# Side-chain replacements in a minibinder against an ImmA/IrrE family metallo-endopeptidase

The target is a metallo-endopeptidase of the ImmA/IrrE family from Pseudomonadota, and the sequence shown may be one domain of it. The site is a helical surface that combines residues near the N-terminus with others farther along the chain. The binder is a helical protein of 65 residues.

Target sequence: MRRLQTRLLKHRKEAKMVVNIFSLINEFQDRYPVDVNGLARALGIEVNYAYLGKDVSGMIERTNTGSYRITVNENDPRTRQRFTIAHELGHFIYHKDKMGEGIDDDRMYRSTNVGKYHNTNIGPREETQANKFAASLLMPMDIINQLKSDGINDCGMLADMLDVSKHAMCIRLGEPYEG

Starting binder: MKKRFTDEEIKEVVKEVFPELGIPLDEAWLELASFAFIAIIEEMGGEYTREELKRLAREFLEEAR

Modelled complex:
Amino acid sequence: MRRLQTRLLKHRKEAKMVVNIFSLINEFQDRYPVDVNGLARALGIEVNYAYLGKDVSGMIERTNTGSYRITVNENDPRTRQRFTIAHELGHFIYHKDKMGEGIDDDRMYRSTNVGKYHNTNIGPREETQANKFAASLLMPMDIINQLKSDGINDCGMLADMLDVSKHAMCIRLGEPYEG
Amino acid sequence: MKKRFTDEEIKEVVKEVFPELGIPLDEAWLELASFAFIAIIEEMGGEYTREELKRLAREFLEEAR
Repeated sequence: MRRLQTRLLKHRKEAKMVVNIFSLINEFQDRYPVDVNGLARALGIEVNYAYLGKDVSGMIERTNTGSYRITVNENDPRTRQRFTIAHELGHFIYHKDKMGEGIDDDRMYRSTNVGKYHNTNIGPREETQANKFAASLLMPMDIINQLKSDGINDCGMLADMLDVSKHAMCIRLGEPYEG
Repeated sequence: MKKRFTDEEIKEVVKEVFPELGIPLDEAWLELASFAFIAIIEEMGGEYTREELKRLAREFLEEAR
């Protein structure tokens, strides 16, 4: 840590920021369900809940002061709200340079053609990357494998324990979802 | 033999270290760790042997976890 951080301080604040983000994620994943609101707060990101209409799950926006704010659709179920926060954190980490003033996300996390921003710099590749980040954050495979070794193999039970939807857990495990 | 590694080559080195440190091989974590490590190597500059690069990747991941 000390030797690597000393070199980072000579070259880029951004490189140190990325190392800190990885460390924070590791710390927050020590417990389940992952405190995704706490992680956002630790990164200096405000999380708000508001009605965003029926087509928007959430957004991330860059404030006038250069800080970041995530807004989540208050009408969504808790598990969807948690996934939305994790998804927007993925945009914060990977897509800052494409964000402009902000990114809206539709209910399927596949399009930014809805809502306030209609960001054209974020396409399906970026949405997939943010979705993969969210899945890995909320559903870490080492935790899932430990629960399975303890006898908990049911997709619905795993989803309940990690506070995610059964659909999300079934996708994570490559299992069929029956509705 | 020392060389300048491509981003993809650096990602492969990071991928090799994950199981050696007991880190689950998750594509999102591999991408995040590689993104960070590539930035570090770019800022440090210079040329490396593959062994030197892998040692640096191990040090980075041990410090980050």

All structures and outcomes here are computed, and none has been tested experimentally. Each variant is built on, and compared with, the best design so far, called the baseline.

In the starting model, the binder's helix 2 runs along the site, helix 3 reaches target Val19 and Phe22, and the loop before helix 2 meets target Ser136 and Arg172.

## D26E and E31Q

The variant carrying D26E and E31Q ranks worse than the starting design. In the baseline, binder Asp26 hydrogen-bonds to target Ser136 and forms a salt bridge with Arg172, while binder Glu31 hydrogen-bonds to target Gln129. The variant cannot be placed reliably, so its contacts are unknown. Glutamate keeps the charge at position 26 but adds length, which may spoil the geometry, although the loss of charge at 31 could also matter.

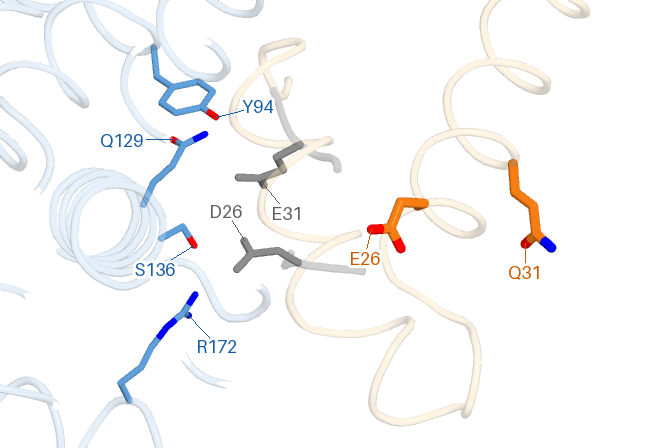
D26E and E31Q overlaid on the baseline pose near target Tyr94, Gln129, Ser136 and Arg172, with old side chains gray, new ones orange and target residues blue. The close-ups each come from a single predicted structure, whose polar contacts are dashed; the discussion ignores those that don't recur across predictions.

## L32Q, F60Y and E63A

Computed binding goes down with L32Q, F60Y and E63A. Binder Leu32 normally rests against target Phe22, with a backbone hydrogen bond to Tyr94. In helix 3, binder Phe60 lies against target Val19, and binder Glu63 only grazes target Ser23. No dependable complex emerges for the variant. An amide at 32 and a hydroxyl at 60 both bring polar groups to a hydrophobic surface, a plausible cost.

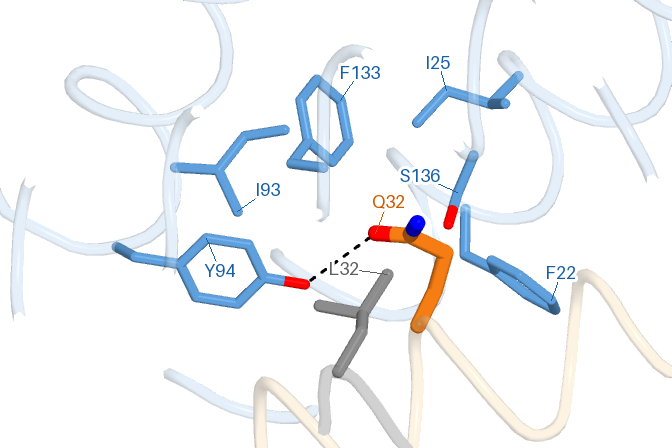
L32Q beside target Phe22, Ile25, Tyr94 and Phe133.

## L32H, M44Y and F60V

Combining L32H, M44Y and F60V gives a poorer predicted binder, again with an uncertain placement. Histidine puts a polar ring beside target Phe22, valine shortens the side chain that reaches target Val19, and tyrosine replaces the flexible methionine lying along target Arg7. Any of these could weaken the packing.

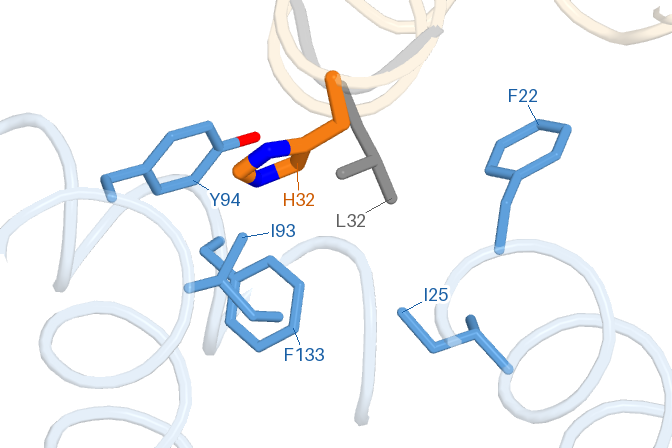
L32H overlaid on the baseline pose near target Phe22, Ile25 and Tyr94.

## A33P, I40M and M44F

Predicted affinity falls when A33P, I40M and M44F are made together. All lie in helix 2, where Ala33 brushes target Phe22, Ile40 meets target Leu8 and Met44 meets target Arg7. The variant's binding mode is unresolved. Proline is a natural suspect because it lacks the backbone NH needed within a helix, but it is not tested alone.

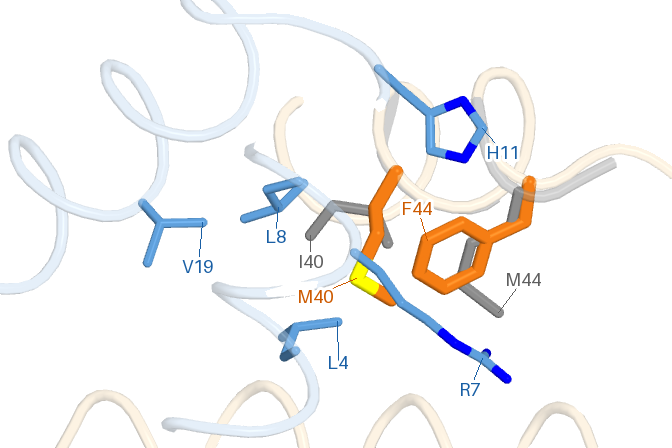
M44F and I40M overlaid on the baseline pose near target Leu4, Arg7, Leu8 and His11.

## E43V and A64V

With E43V and A64V, computed binding is essentially unchanged. Binder Val43 keeps the contact with target His11 but loses the packing and salt bridge that glutamate makes with Arg12. Binder Val64 stays against target Phe22 and adds Val19, and its backbone hydrogen bond moves from target Ser23 to Asn26. Gains and losses may cancel, or both may be small. The starting design remains the baseline.

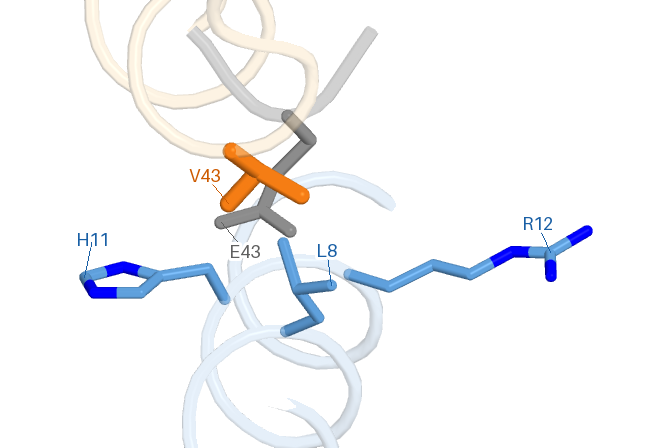
E43V with target Leu8, His11 and Arg12.

## F35L and E42K

The pair F35L and E42K is predicted to be helpful. Binder Phe35 lies against target Val18, whereas neither its leucine successor nor either residue at position 42 holds a persistent contact. The contacts therefore do not explain the gain. A smaller side chain at 35 might let helix 2 settle more easily, or the charge reversal might contribute. Both replacements enter the baseline.

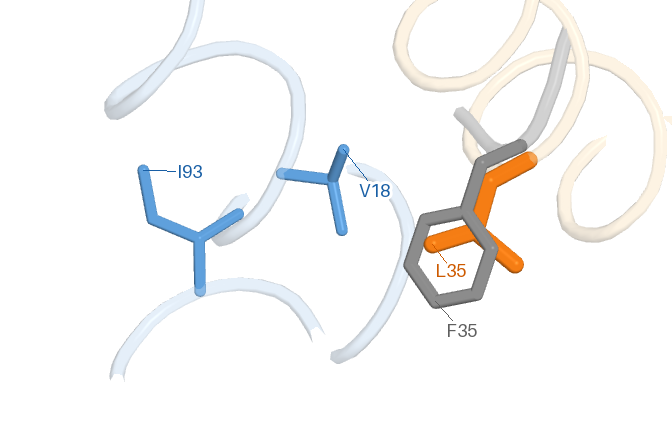
F35L near target Val18 and Ile93.

## L32M, L56R and R65I

A variant with L32M, L56R and R65I ranks worse than the new baseline. The original side chains meet target Phe22, Leu4 and, marginally, Asn26, respectively, and the variant has no trustworthy placement. Methionine is hydrophobic, so added polarity cannot account for every loss involving position 32. Leucine's branched shape may matter, or the accompanying replacements may be responsible.

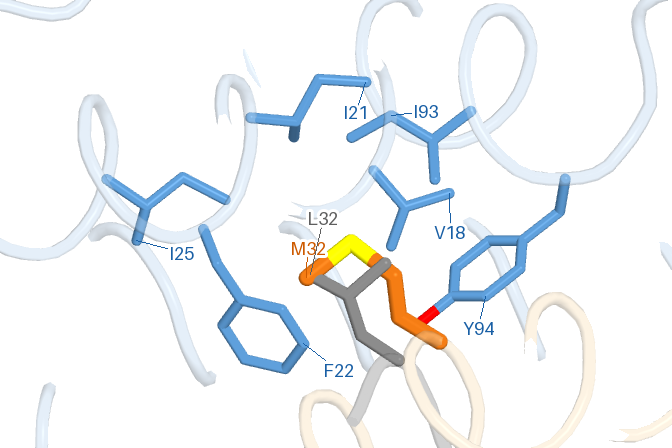
L32M among target Val18, Ile21, Phe22, Ile25 and Tyr94.

## A33Q, L56A and E59R

Predicted affinity falls sharply with A33Q, L56A and E59R. In the baseline, binder Ala33 sits against target Phe22, while binder Leu56 contacts target Leu4 and binder Glu59 skims it. The model no longer settles on a convincing complex. Glutamine may be too large for the space beside Phe22, though the helix 3 changes cannot be excluded.

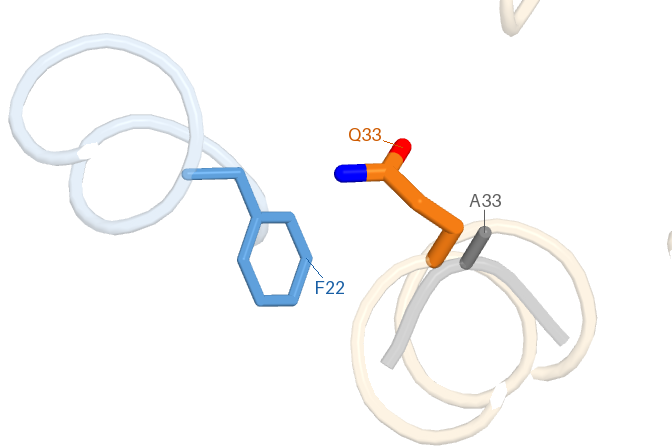
A33Q next to target Phe22.

## E27F, W29P and E59A

Together, E27F, W29P and E59A are predicted to be harmful. They remove the salt bridge from binder Glu27 to target Lys132, the indole lying across target Phe22, Ile25 and Gln29, and a faint contact with target Leu4. The resulting orientation is uncertain. Losing both a charge pair and a broad nonpolar surface at the start of helix 2 is a likely explanation.

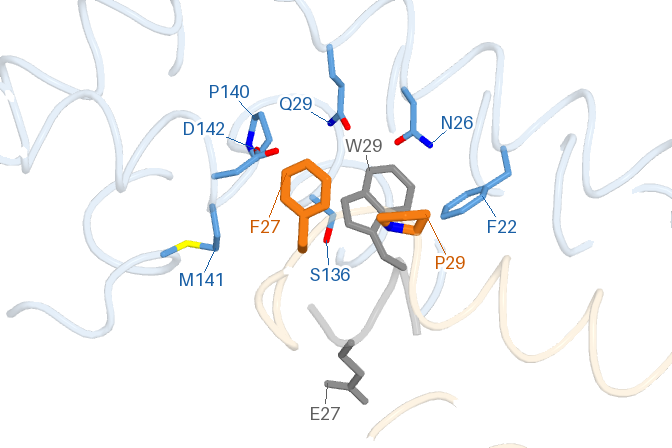
W29P and E27F overlaid on the baseline pose near target Phe22, Gln29, Ser136 and Met141.

## E31D, I40L and M44I

The set E31D, I40L and M44I is predicted to be harmless but brings no gain. Binder Asp31 keeps the contact with target Tyr94, and binder Ile44 keeps that with target Leu8. Binder Leu40 rests on target Leu8 and Leu9, where isoleucine only brushes Leu8 and Ala15. Each replacement preserves its chemical class, which probably explains the tolerance. None is carried forward from this variant.

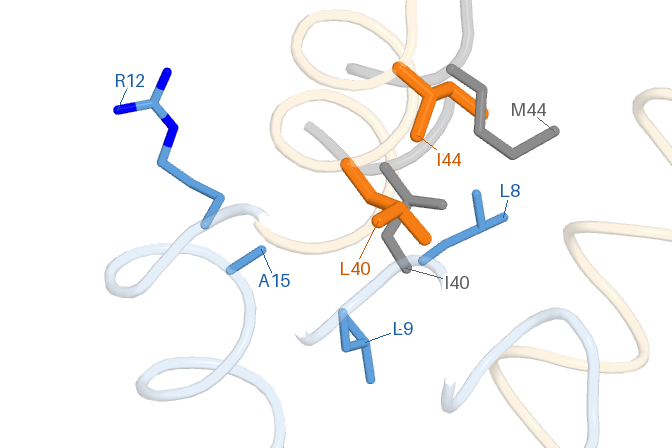
I40L and M44I near target Leu8, Leu9, Arg12 and Ala15.

## K11Y, G22Y and L25D

Computed binding goes down with K11Y, G22Y and L25D, and the complex becomes ill-defined. None of these binder positions, in helix 1 and the following loop, has a lasting target contact in the baseline, so lost contacts offer no explanation. Replacing a glycine and charging a hydrophobic position could distort the loop that presents binder Asp26.

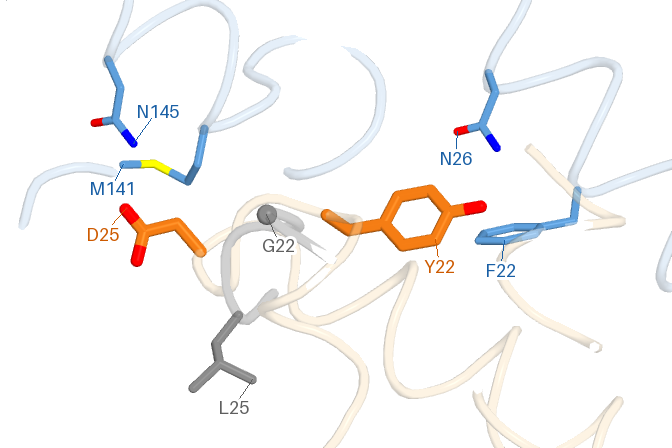
G22Y and L25D overlaid on the baseline pose near target Phe22, Asn26, Met141 and Asn145.

## W29M, I40L and R55E

The variant with W29M, I40L and R55E is a far better predicted binder. Binder Met29 lies against target Phe133 and Ser136, in place of tryptophan's contacts with Phe22, Ile25 and Gln29. Binder Leu40 engages target Leu4 and Leu8, while position 55 stays off the interface. Elsewhere, binder Ala36 gains contact with target Phe22, and binder Ala28 loses its backbone hydrogen bond to target Tyr94.

A slimmer, flexible side chain at 29 may seat helix 2 more closely. I40L brings no gain in its earlier combination, which points toward W29M without isolating it. All three replacements join the baseline.

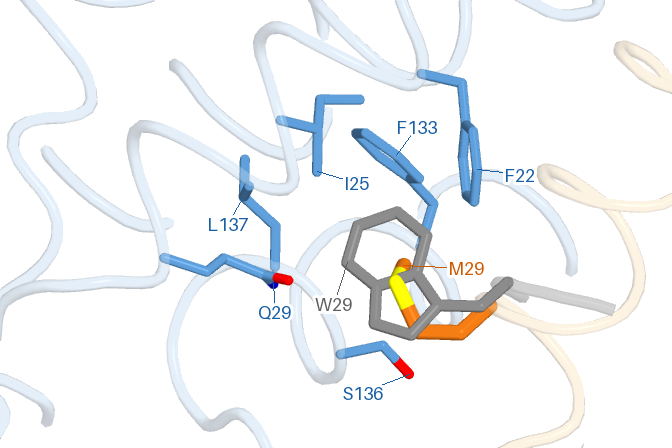
W29M among target Phe22, Ile25, Gln29, Phe133 and Ser136.

## A33V, A36W and A39I

With A33V, A36W and A39I, the design ranks far worse. These alanines line the target-facing side of helix 2: Ala33 meets target Phe22, Ala36 meets Val19 and Phe22, and Ala39 meets Ala15. No reliable arrangement is found once they are enlarged. The likely reason is steric, since extra bulk between closely packed helices pushes them apart even when it is hydrophobic.

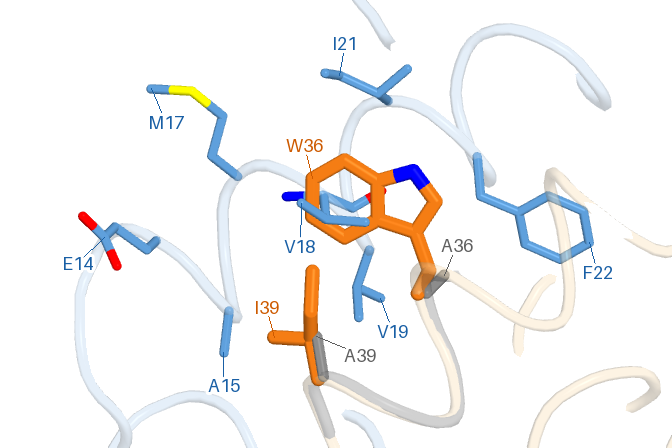
A36W and A39I overlaid on the baseline pose near target Ala15, Val18, Val19 and Phe22.

## E43Q, E59M and E63D

A large drop in predicted affinity follows E43Q, E59M and E63D. The binder shifts on the target. Binder Gln43 stays against target His11 and hydrogen-bonds to the backbone of Glu14, but gives up glutamate's contacts with Arg12 and Ala15. Binder Asp63 leaves target Gln5 and takes over the salt bridge to Arg12, while binder Met59 reaches target Gln5 and Leu8 instead of Leu4. Other contacts appear along the target's N-terminal segment, but they apparently accompany a less favorable overall fit.

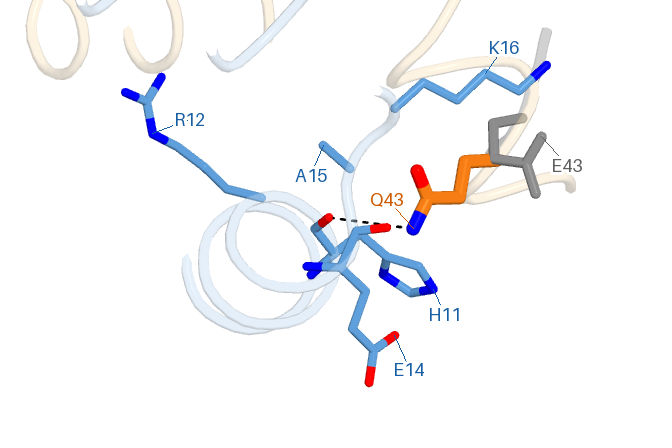
E43Q with target His11, Arg12, Glu14 and Ala15.

## D26N and L35T

Computed binding goes down steeply with D26N and L35T, leaving the binder's position in doubt. Asparagine resembles aspartate in size but cannot form the salt bridge to target Arg172. Threonine is smaller, more polar and less helix-favoring than binder Leu35, which in this baseline contacts target Val18 and Tyr94. Either change could account for the loss.

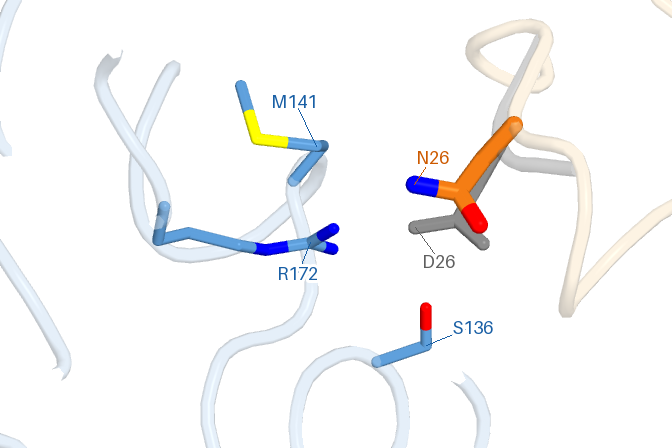
D26N overlaid on the baseline pose near target Ser136, Met141 and Arg172.

## E43A, L56K and E59R

Predicted affinity rises with E43A, L56K and E59R. Binder Ala43 still rests against target His11 and Arg12, without glutamate's hydrogen bonds or salt bridge. Binder Lys56 and Arg59 give up the contacts their predecessors make around target Leu4, and binder Leu40 and Glu63 lose target Leu8 and Gln5. Meanwhile, binder Glu31 gains contact with target Tyr94, and binder Ala64 gains a backbone hydrogen bond to target Asn26.

The binder may sit better on the central site when it engages the N-terminal end less. The salt bridge from position 43 appears dispensable, as the E43V variant also suggests, and E59R is unlikely to be the sole cause of the earlier drop involving it. All three replacements are retained.

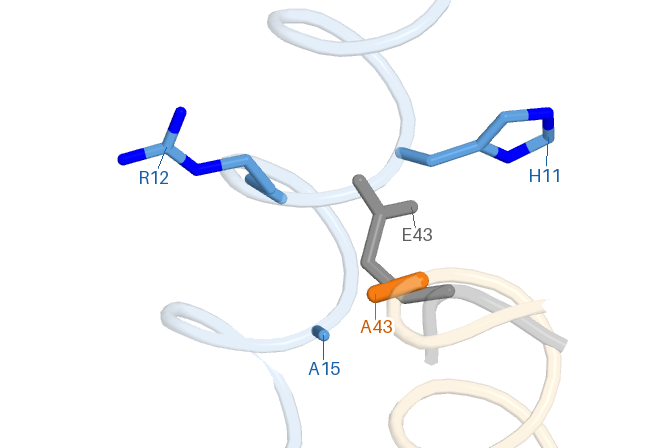
E43A with target His11, Arg12 and Ala15.

## The resulting design

The best design carries W29M, F35L, I40L, E42K, E43A, R55E, L56K and E59R. It ranks far better than the starting design, and its interface is predicted with confidence.

Final binder: MKKRFTDEEIKEVVKEVFPELGIPLDEAMLELASLAFIALIKAMGGEYTREELKEKARRFLEEAR

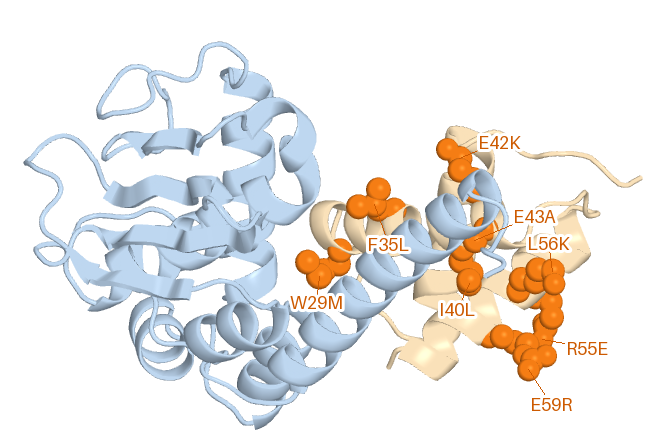
The final complex, with the target pale blue, the binder pale orange and side chains that differ from the start as orange spheres.

## What the predictions favor at this site

Because every variant combines replacements, preferences at single positions are inferences. The modelled interface centers on target Phe22, surrounded by binder Leu32, Ala33 and Ala36 from helix 2 and Phe60, Leu61 and Ala64 from helix 3. The predictions favor keeping leucine at 32, phenylalanine at 60 and alanine at 33, 36 and 39. They also favor medium-sized nonpolar side chains nearby: methionine at 29 for target Phe133 and Ser136, and leucine at 35 for target Val18 and Tyr94.

At one end, acidic binder residues supply the polar contacts: Asp26 with target Ser136 and Arg172, Glu27 with Lys132, and Glu31 with Gln129. Variants that lengthen or neutralize Asp26 rank worse. At the other end, alanine at 43 suffices against target His11 and Arg12, and contacts with target Leu4 to Leu8 appear optional.

The predictions argue against bulk on the alanine face, polar groups in the hydrophobic center, proline in helix 2 and drastic changes to the preceding loop. They also caution against adding peripheral contacts that shift the binder's overall position.